User: The target is a CheW-like domain-containing protein from Shewanella.

Target sequence: MIKSMLTKVINLEPRYLGLISVDMDLDAERIIIMDRISGSILNNTLRPQSGISKTIVSKNYTTLNNIIVGIVDDNMTYNCKFIDGIQAELVDANTVDISQ

Starting nanobody, numbered sequentially: EVQLQASGGGLVQAGGSLRLSCAASGRTLSRSTVAWFRQAPGKEREFVTAILRSDGSTSYTDSVKGRFTISRDNAKNTVYLEMNSLKPEDTAVYYCATGDGFGVSAYRQENGYDYWGQGTQVTVSS

The predicted pose of the binder on its target:
Amino acid sequence: MIKSMLTKVINLEPRYLGLISVDMDLDAERIIIMDRISGSILNNTLRPQSGISKTIVSKNYTTLNNIIVGIVDDNMTYNCKFIDGIQAELVDANTVDISQ
Amino acid sequence: EVQLQASGGGLVQAGGSLRLSCAASGRTLSRSTVAWFRQAPGKEREFVTAILRSDGSTSYTDSVKGRFTISRDNAKNTVYLEMNSLKPEDTAVYYCATGDGFGVSAYRQENGYDYWGQGTQVTVSS
Repeated sequence: MIKSMLTKVINLEPRYLGLISVDMDLDAERIIIMDRISGSILNNTLRPQSGISKTIVSKNYTTLNNIIVGIVDDNMTYNCKFIDGIQAELVDANTVDISQ
Repeated sequence: EVQLQASGGGLVQAGGSLRLSCAASGRTLSRSTVAWFRQAPGKEREFVTAILRSDGSTSYTDSVKGRFTISRDNAKNTVYLEMNSLKPEDTAVYYCATGDGFGVSAYRQENGYDYWGQGTQVTVSS
């Protein structure tokens, strides 16, 4: 009897996800990421200390331009700014660096 | 009006080096996210590298890490791409791009950038 069938397969099967990497404007205080079709909020968080926001989304966003990314100013000094038509980058979930 | 001028391309042998320049007018690049993209014949434009406004850090696509270096010269309002150990697969038209002054930079995707330079051709012969 070969026992190789009992071995758990780890890290050799890629798990693909989408990554949205954003270099936030210096005055931005919050990032909001939305699906432009459904209106679902994919991320709504305060500016990370580095100013670099990394958001993991479904791999389905890596072949579609269905993401809206917005920055807002919680003290309301500036108007918000949104860009649409963003396509997430395909990444390997086992190796991606999402530190902020 | 924001204008970007990419230059420094040419023909080089494999293993050689080139330095590309992206000079700007109408916008200060030192406070901007600036990227290089490239497009090989018959392929879509792809991300190569960016220098980020938020912390000055750099991001590279995997195939160029350790070989390419992006840098910024604030006095000349210019961003450079130093390309070393060039390979035939690096052959492409190289474009520089920057984002809006008040905007979001989705810095690894081409539609995260608002202003684009003219391309400069890099050809690496075997």

All structures and binding outcomes here are computed predictions, not measurements.

What happens with S54R and S57D in the binder's CDR2?

Reply: S54 hydrogen-bonds to target D23 and the M24 backbone and touches G51 and I52, while S57 has no steady partner. Predicted affinity increases, and this mutant becomes the baseline. R54 meets target S50 and bonds to the Q49 backbone, and D57 rests against target I52. Binder R53 also gains a salt bridge to target D23, which may contribute, but neither replacement can be credited alone.

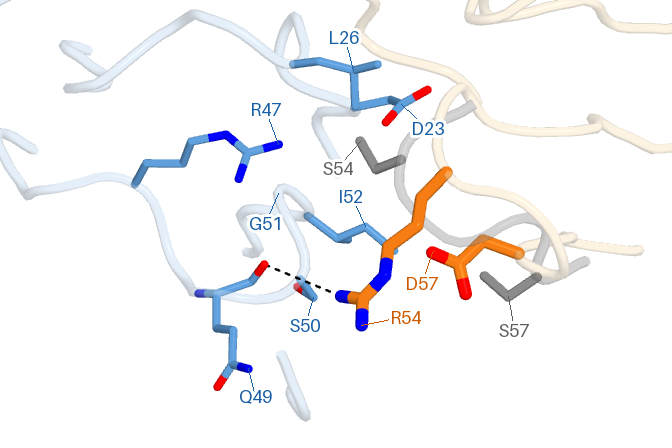
S54R and S57D near target D23, Q49, S50 and I52, with old side chains gray, new ones orange and target residues blue. The close-ups each come from a single predicted structure, whose polar contacts are dashed; the discussion ignores those that don't recur across predictions.

User: What about S105R in CDR3?

Reply: S105 pairs backbone to backbone with target D23. The replacement is predicted to be harmless, and the baseline stays. R105 keeps that bond, though its charge lies near target K81, also positive. A main-chain contact probably depends little on the side chain.

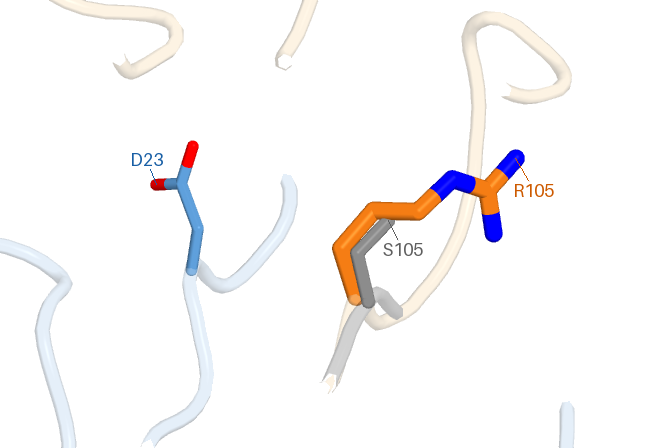
S105R beside target D23.

User: And D57S with R108Y?

Reply: D57 touches target I52, while R108 in CDR3 contacts target S21 and forms a salt bridge with E89. This mutant is expected to be a weaker binder. S57 only grazes I52, and Y108 keeps S21 and bonds to the target Q87 backbone but lacks the salt bridge. Binder Y107 also loses its backbone bond to S21. Either replacement could be responsible, and neither is kept.

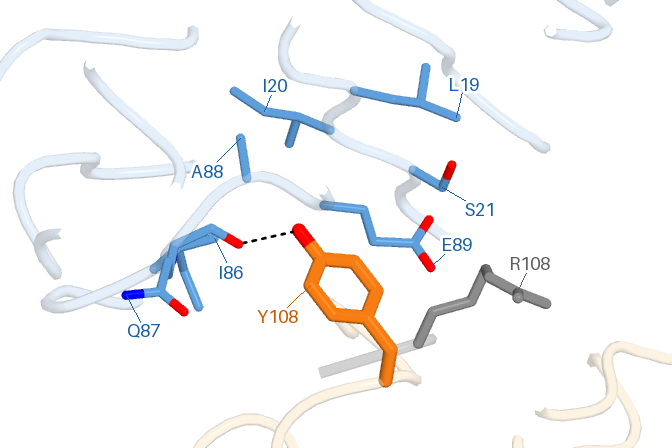
R108Y near target S21, Q87 and E89.

User: How do L52K and F102T fare?

Reply: L52 in CDR2 lies against target D23 and I52, and F102 in CDR3 brushes target D25, N79 and K81. The pair is computed to be strongly unfavorable. No reliable complex emerges, so new contacts are unknown. Losing hydrophobic side chains may disturb the interface or the loops, but the two effects cannot be separated.

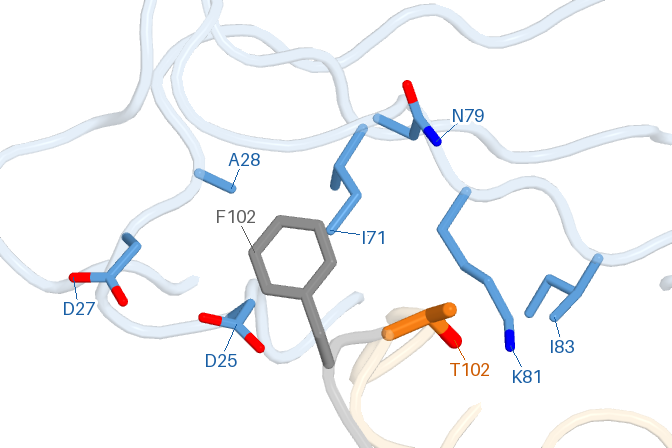
F102T laid onto the earlier design's pose, near target D25, N79 and K81.

User: What does R53Q do?

Reply: R53 in CDR2 runs along target D23 to L26, holding D23 through hydrogen bonds and a salt bridge. Predicted affinity decreases. Q53 still hydrogen-bonds to D23 but loses the charge pairing and the contacts with M24, D25 and L26, suggesting that this acidic stretch prefers a long, positive side chain.

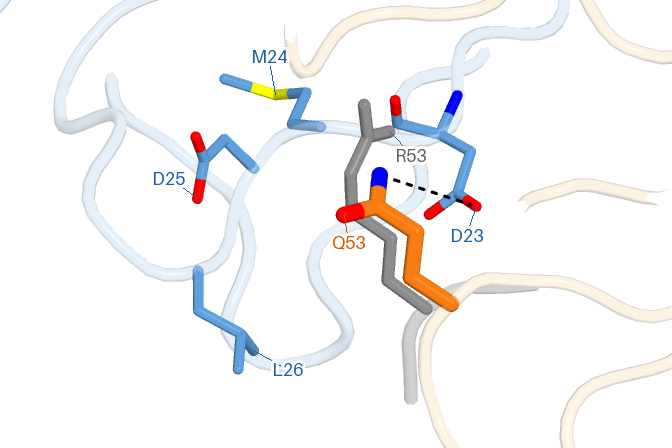
R53Q beside target D23, M24, D25 and L26.

User: And R53G?

Reply: This removes the side chain that pairs with target D23, and is predicted to be very harmful. The binder can no longer be placed with confidence. Glycine probably gives up even the contacts glutamine retains, and may loosen the loop.

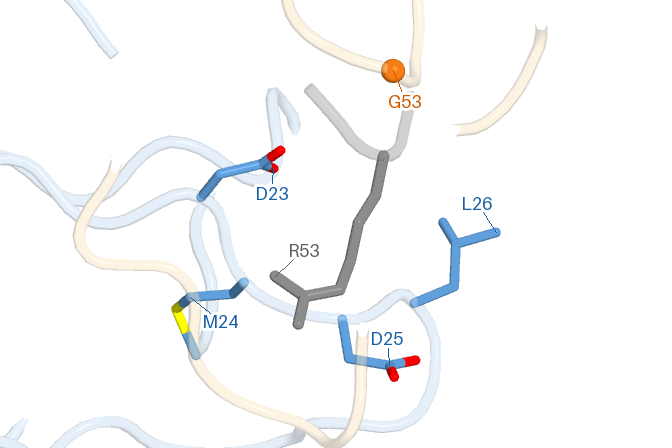
R53G with target D23 through L26.

User: What about G103N in CDR3?

Reply: G103 shares a backbone hydrogen bond with target D25. Predicted affinity is essentially unchanged, so the baseline keeps glycine. N103 preserves the bond, and binder V104 picks up target G70. There appears to be room for a side chain here, without clear benefit.

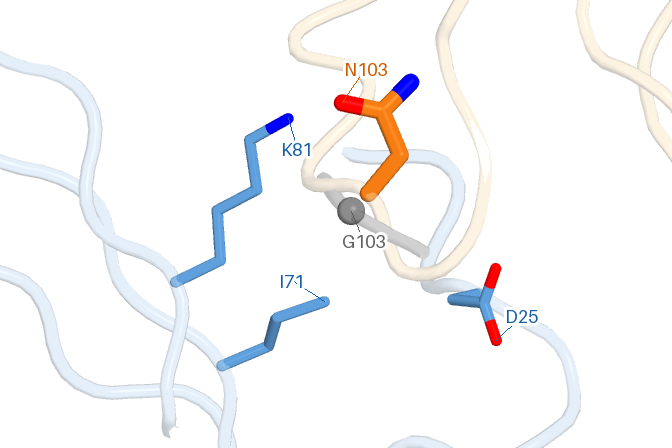
G103N near target D25, I71 and K81.

User: How about R54G together with Y107F?

Reply: R54 contacts target Q49 and S50. Y107 in CDR3 pairs with the backbone of target S21 and lies across S21, V22, D23 and I52. The combination is computed to be unfavorable. G54 has no lasting contact, and F107 keeps all but I52. Either loss could explain the decline.

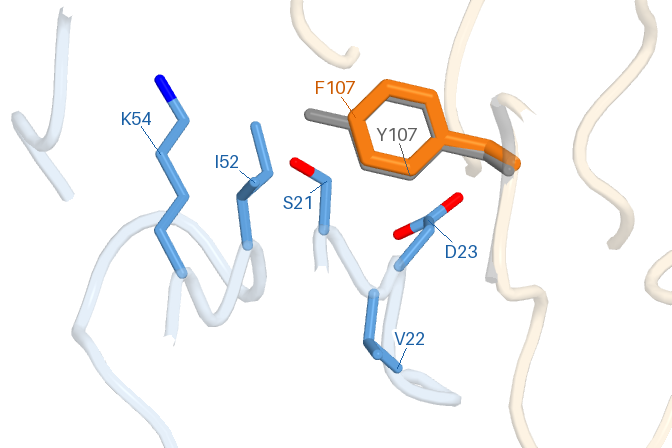
Y107F near target S21, V22, D23 and I52.

User: What happens with G112Y?

Reply: G112 in CDR3 sits just within reach of target I83 and I86. Predicted affinity decreases sharply. The mutant has no dependable bound arrangement. Perhaps a ring cannot fit here, or the loop needs a backbone shape that favors glycine.

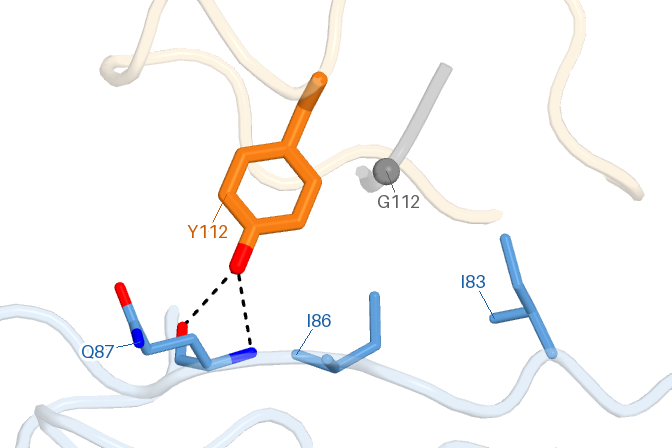
G112Y near target I83, I86 and Q87.

User: And if A106F accompanies G112Y?

Reply: A106 in CDR3 nestles against target I86, which G112 also skims. This mutant is expected to be a far weaker binder than the baseline. Its placement is again uncertain, and since G112Y alone gives a similar result, the effect of A106F remains unknown.

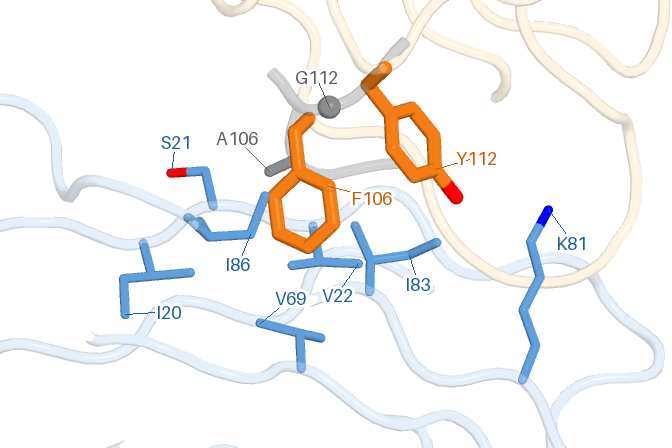
A106F and G112Y near target V22, I83 and I86.

User: What about G112W?

Reply: Tryptophan replaces the same glycine at the edge of target I83 and I86. It is computed to be highly unfavorable. There are no trustworthy contacts to inspect, but the result fits a need for a small or flexible residue, even beside hydrophobic target side chains.

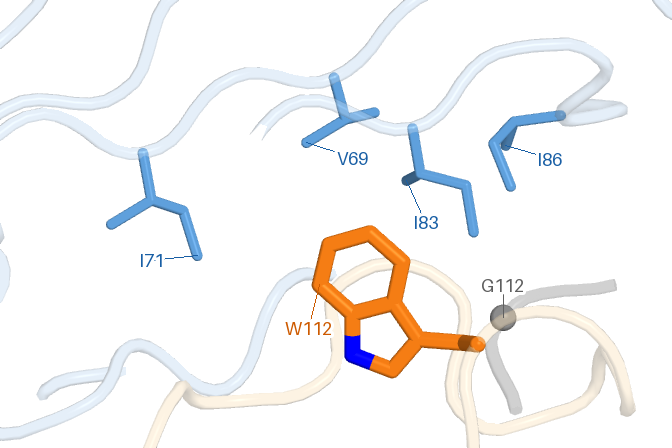
G112W near target V69, I71, I83 and I86.

User: How does E110P fare?

Reply: E110 in CDR3 has no steady contact with the target. The replacement is predicted to be helpful and joins the baseline. P110 makes no steady contact either, while binder Q109 gains target Q87 and binder R31 loses target L26. These shifts do not clearly explain the gain. Proline may stiffen the loop, or removing a negative charge may suit an acidic target surface.

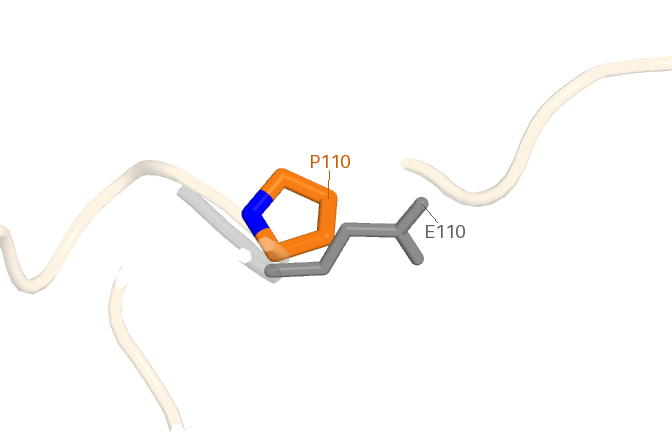
E110P, with no target residue close enough to be drawn.

User: What does R108Y do alone on this baseline?

Reply: R108 still touches target S21 and pairs with the charge of E89. Predicted affinity decreases. Y108 touches both residues without a salt bridge, and neighboring Y107 loses target I52 and its backbone bond to S21. Arginine probably supplies charge complementarity while helping its neighbor stay aligned on the target strand.

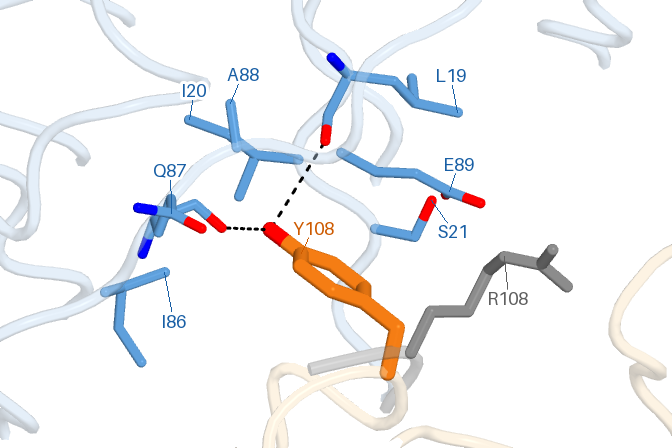
R108Y beside target S21 and E89.

User: And R53N with R54K?

Reply: R53 forms the salt bridge to target D23, and R54 leans on target S50. Together the replacements are predicted to be harmful. N53 hydrogen-bonds to target D23 and the M24 backbone and touches L26, while K54 only brushes target Q49 and S50. The missing salt bridge is a plausible cause, as with R53Q, though R54K may contribute.

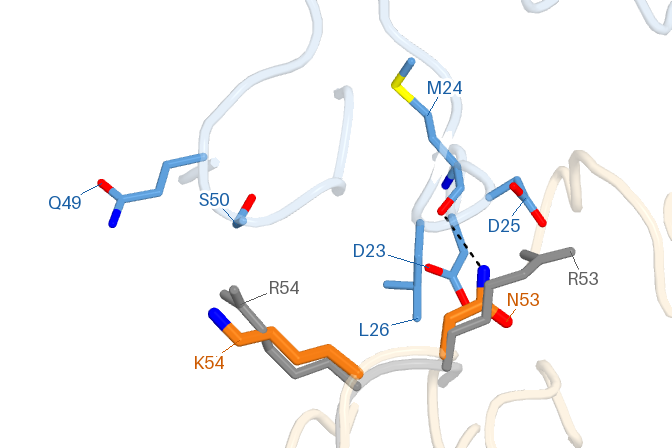
R53N and R54K near target D23, M24, Q49 and S50.

User: What about G112Y with P110 in place?

Reply: G112 now makes only glancing contact with target I86. The mutant is expected to be a much weaker binder. Once more, no convincing complex forms, so the nearby proline apparently does not relieve the constraint on this position.

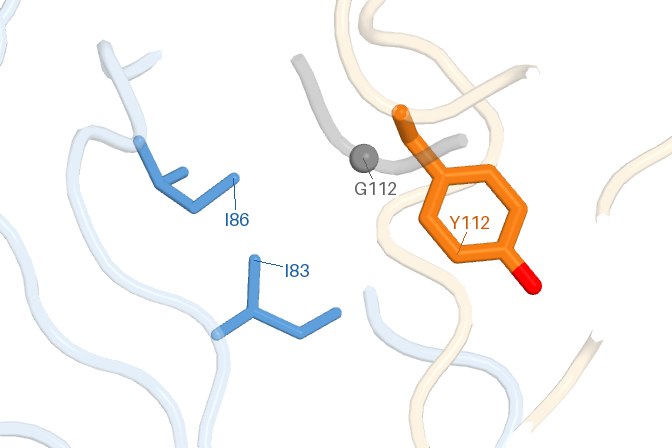
G112Y beside target I83 and I86.

User: What happens with G101P?

Reply: G101 in CDR3 has no consistent target partner. Proline is computed to be favorable, and this mutant becomes the baseline. P101 only grazes target D25. Binder V104 gains contact with target M24, while binder R53 loses its bond to the backbone of target D23. With so little direct contact, proline may act by holding CDR3 in a suitable shape.

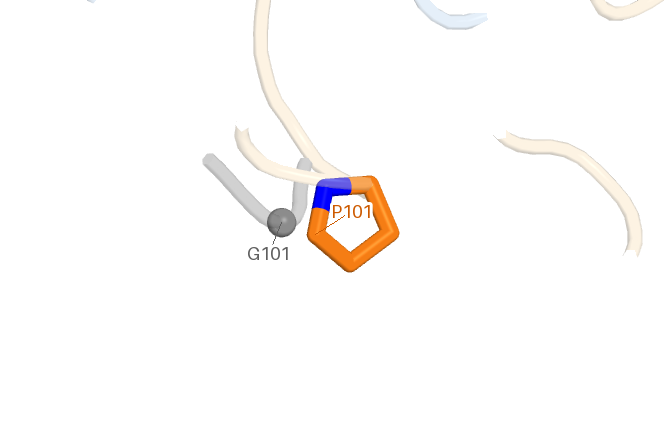
G101P, with no target residue near enough to show.

User: And D100R?

Reply: D100 in CDR3 forms a salt bridge with target K81. Predicted affinity decreases, so aspartate stays. R100 finds no steady partner, and binder R53 shifts its salt bridge from target D23 to D25. Reversing the charge likely turns an attraction to K81 into repulsion.

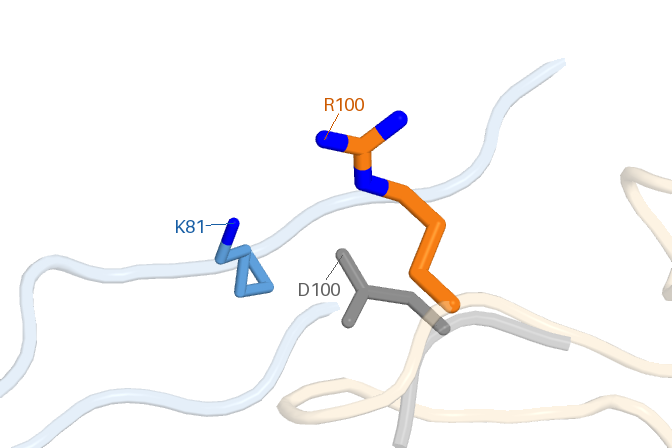
D100R beside target K81.

User: Which design comes out best overall?

Reply: The one carrying S54R, S57D, G101P and E110P. It has a confidently modelled interface and is expected to be a far stronger binder than the starting nanobody.

Final sequence: EVQLQASGGGLVQAGGSLRLSCAASGRTLSRSTVAWFRQAPGKEREFVTAILRRDGDTSYTDSVKGRFTISRDNAKNTVYLEMNSLKPEDTAVYYCATGDPFGVSAYRQPNGYDYWGQGTQVTVSS

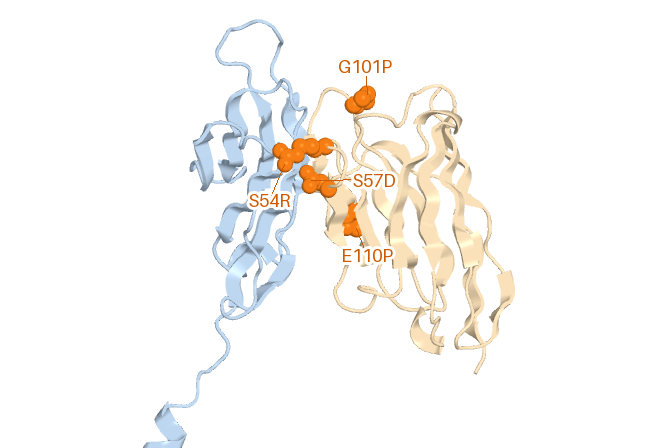
The final complex, with the target pale blue, the binder pale orange and side chains that differ from the start as orange spheres.

User: What does this target want from a binder?

Reply: The predictions favor a CDR3 that lies along the target's S21 to D25 stretch, with binder G103, S105 and Y107 pairing through their backbones. Positions 103 and 105 tolerate the larger side chains tried. Nonpolar contacts surround this pairing: binder V104 meets target M24, I71 and I83, binder A106 meets target I86, and binder L52 and Y107 meet target I52.

They also favor matched charges, with binder R53 facing target D23, binder R108 facing target E89 and binder D100 facing target K81. In the binder's loops, R54 and D57 are favored as a pair, and prolines at 101 and 110 help, possibly by restraining CDR3.

The predictions argue against removing those salt bridges, combining L52K with F102T, or putting a bulky aromatic residue in place of binder G112.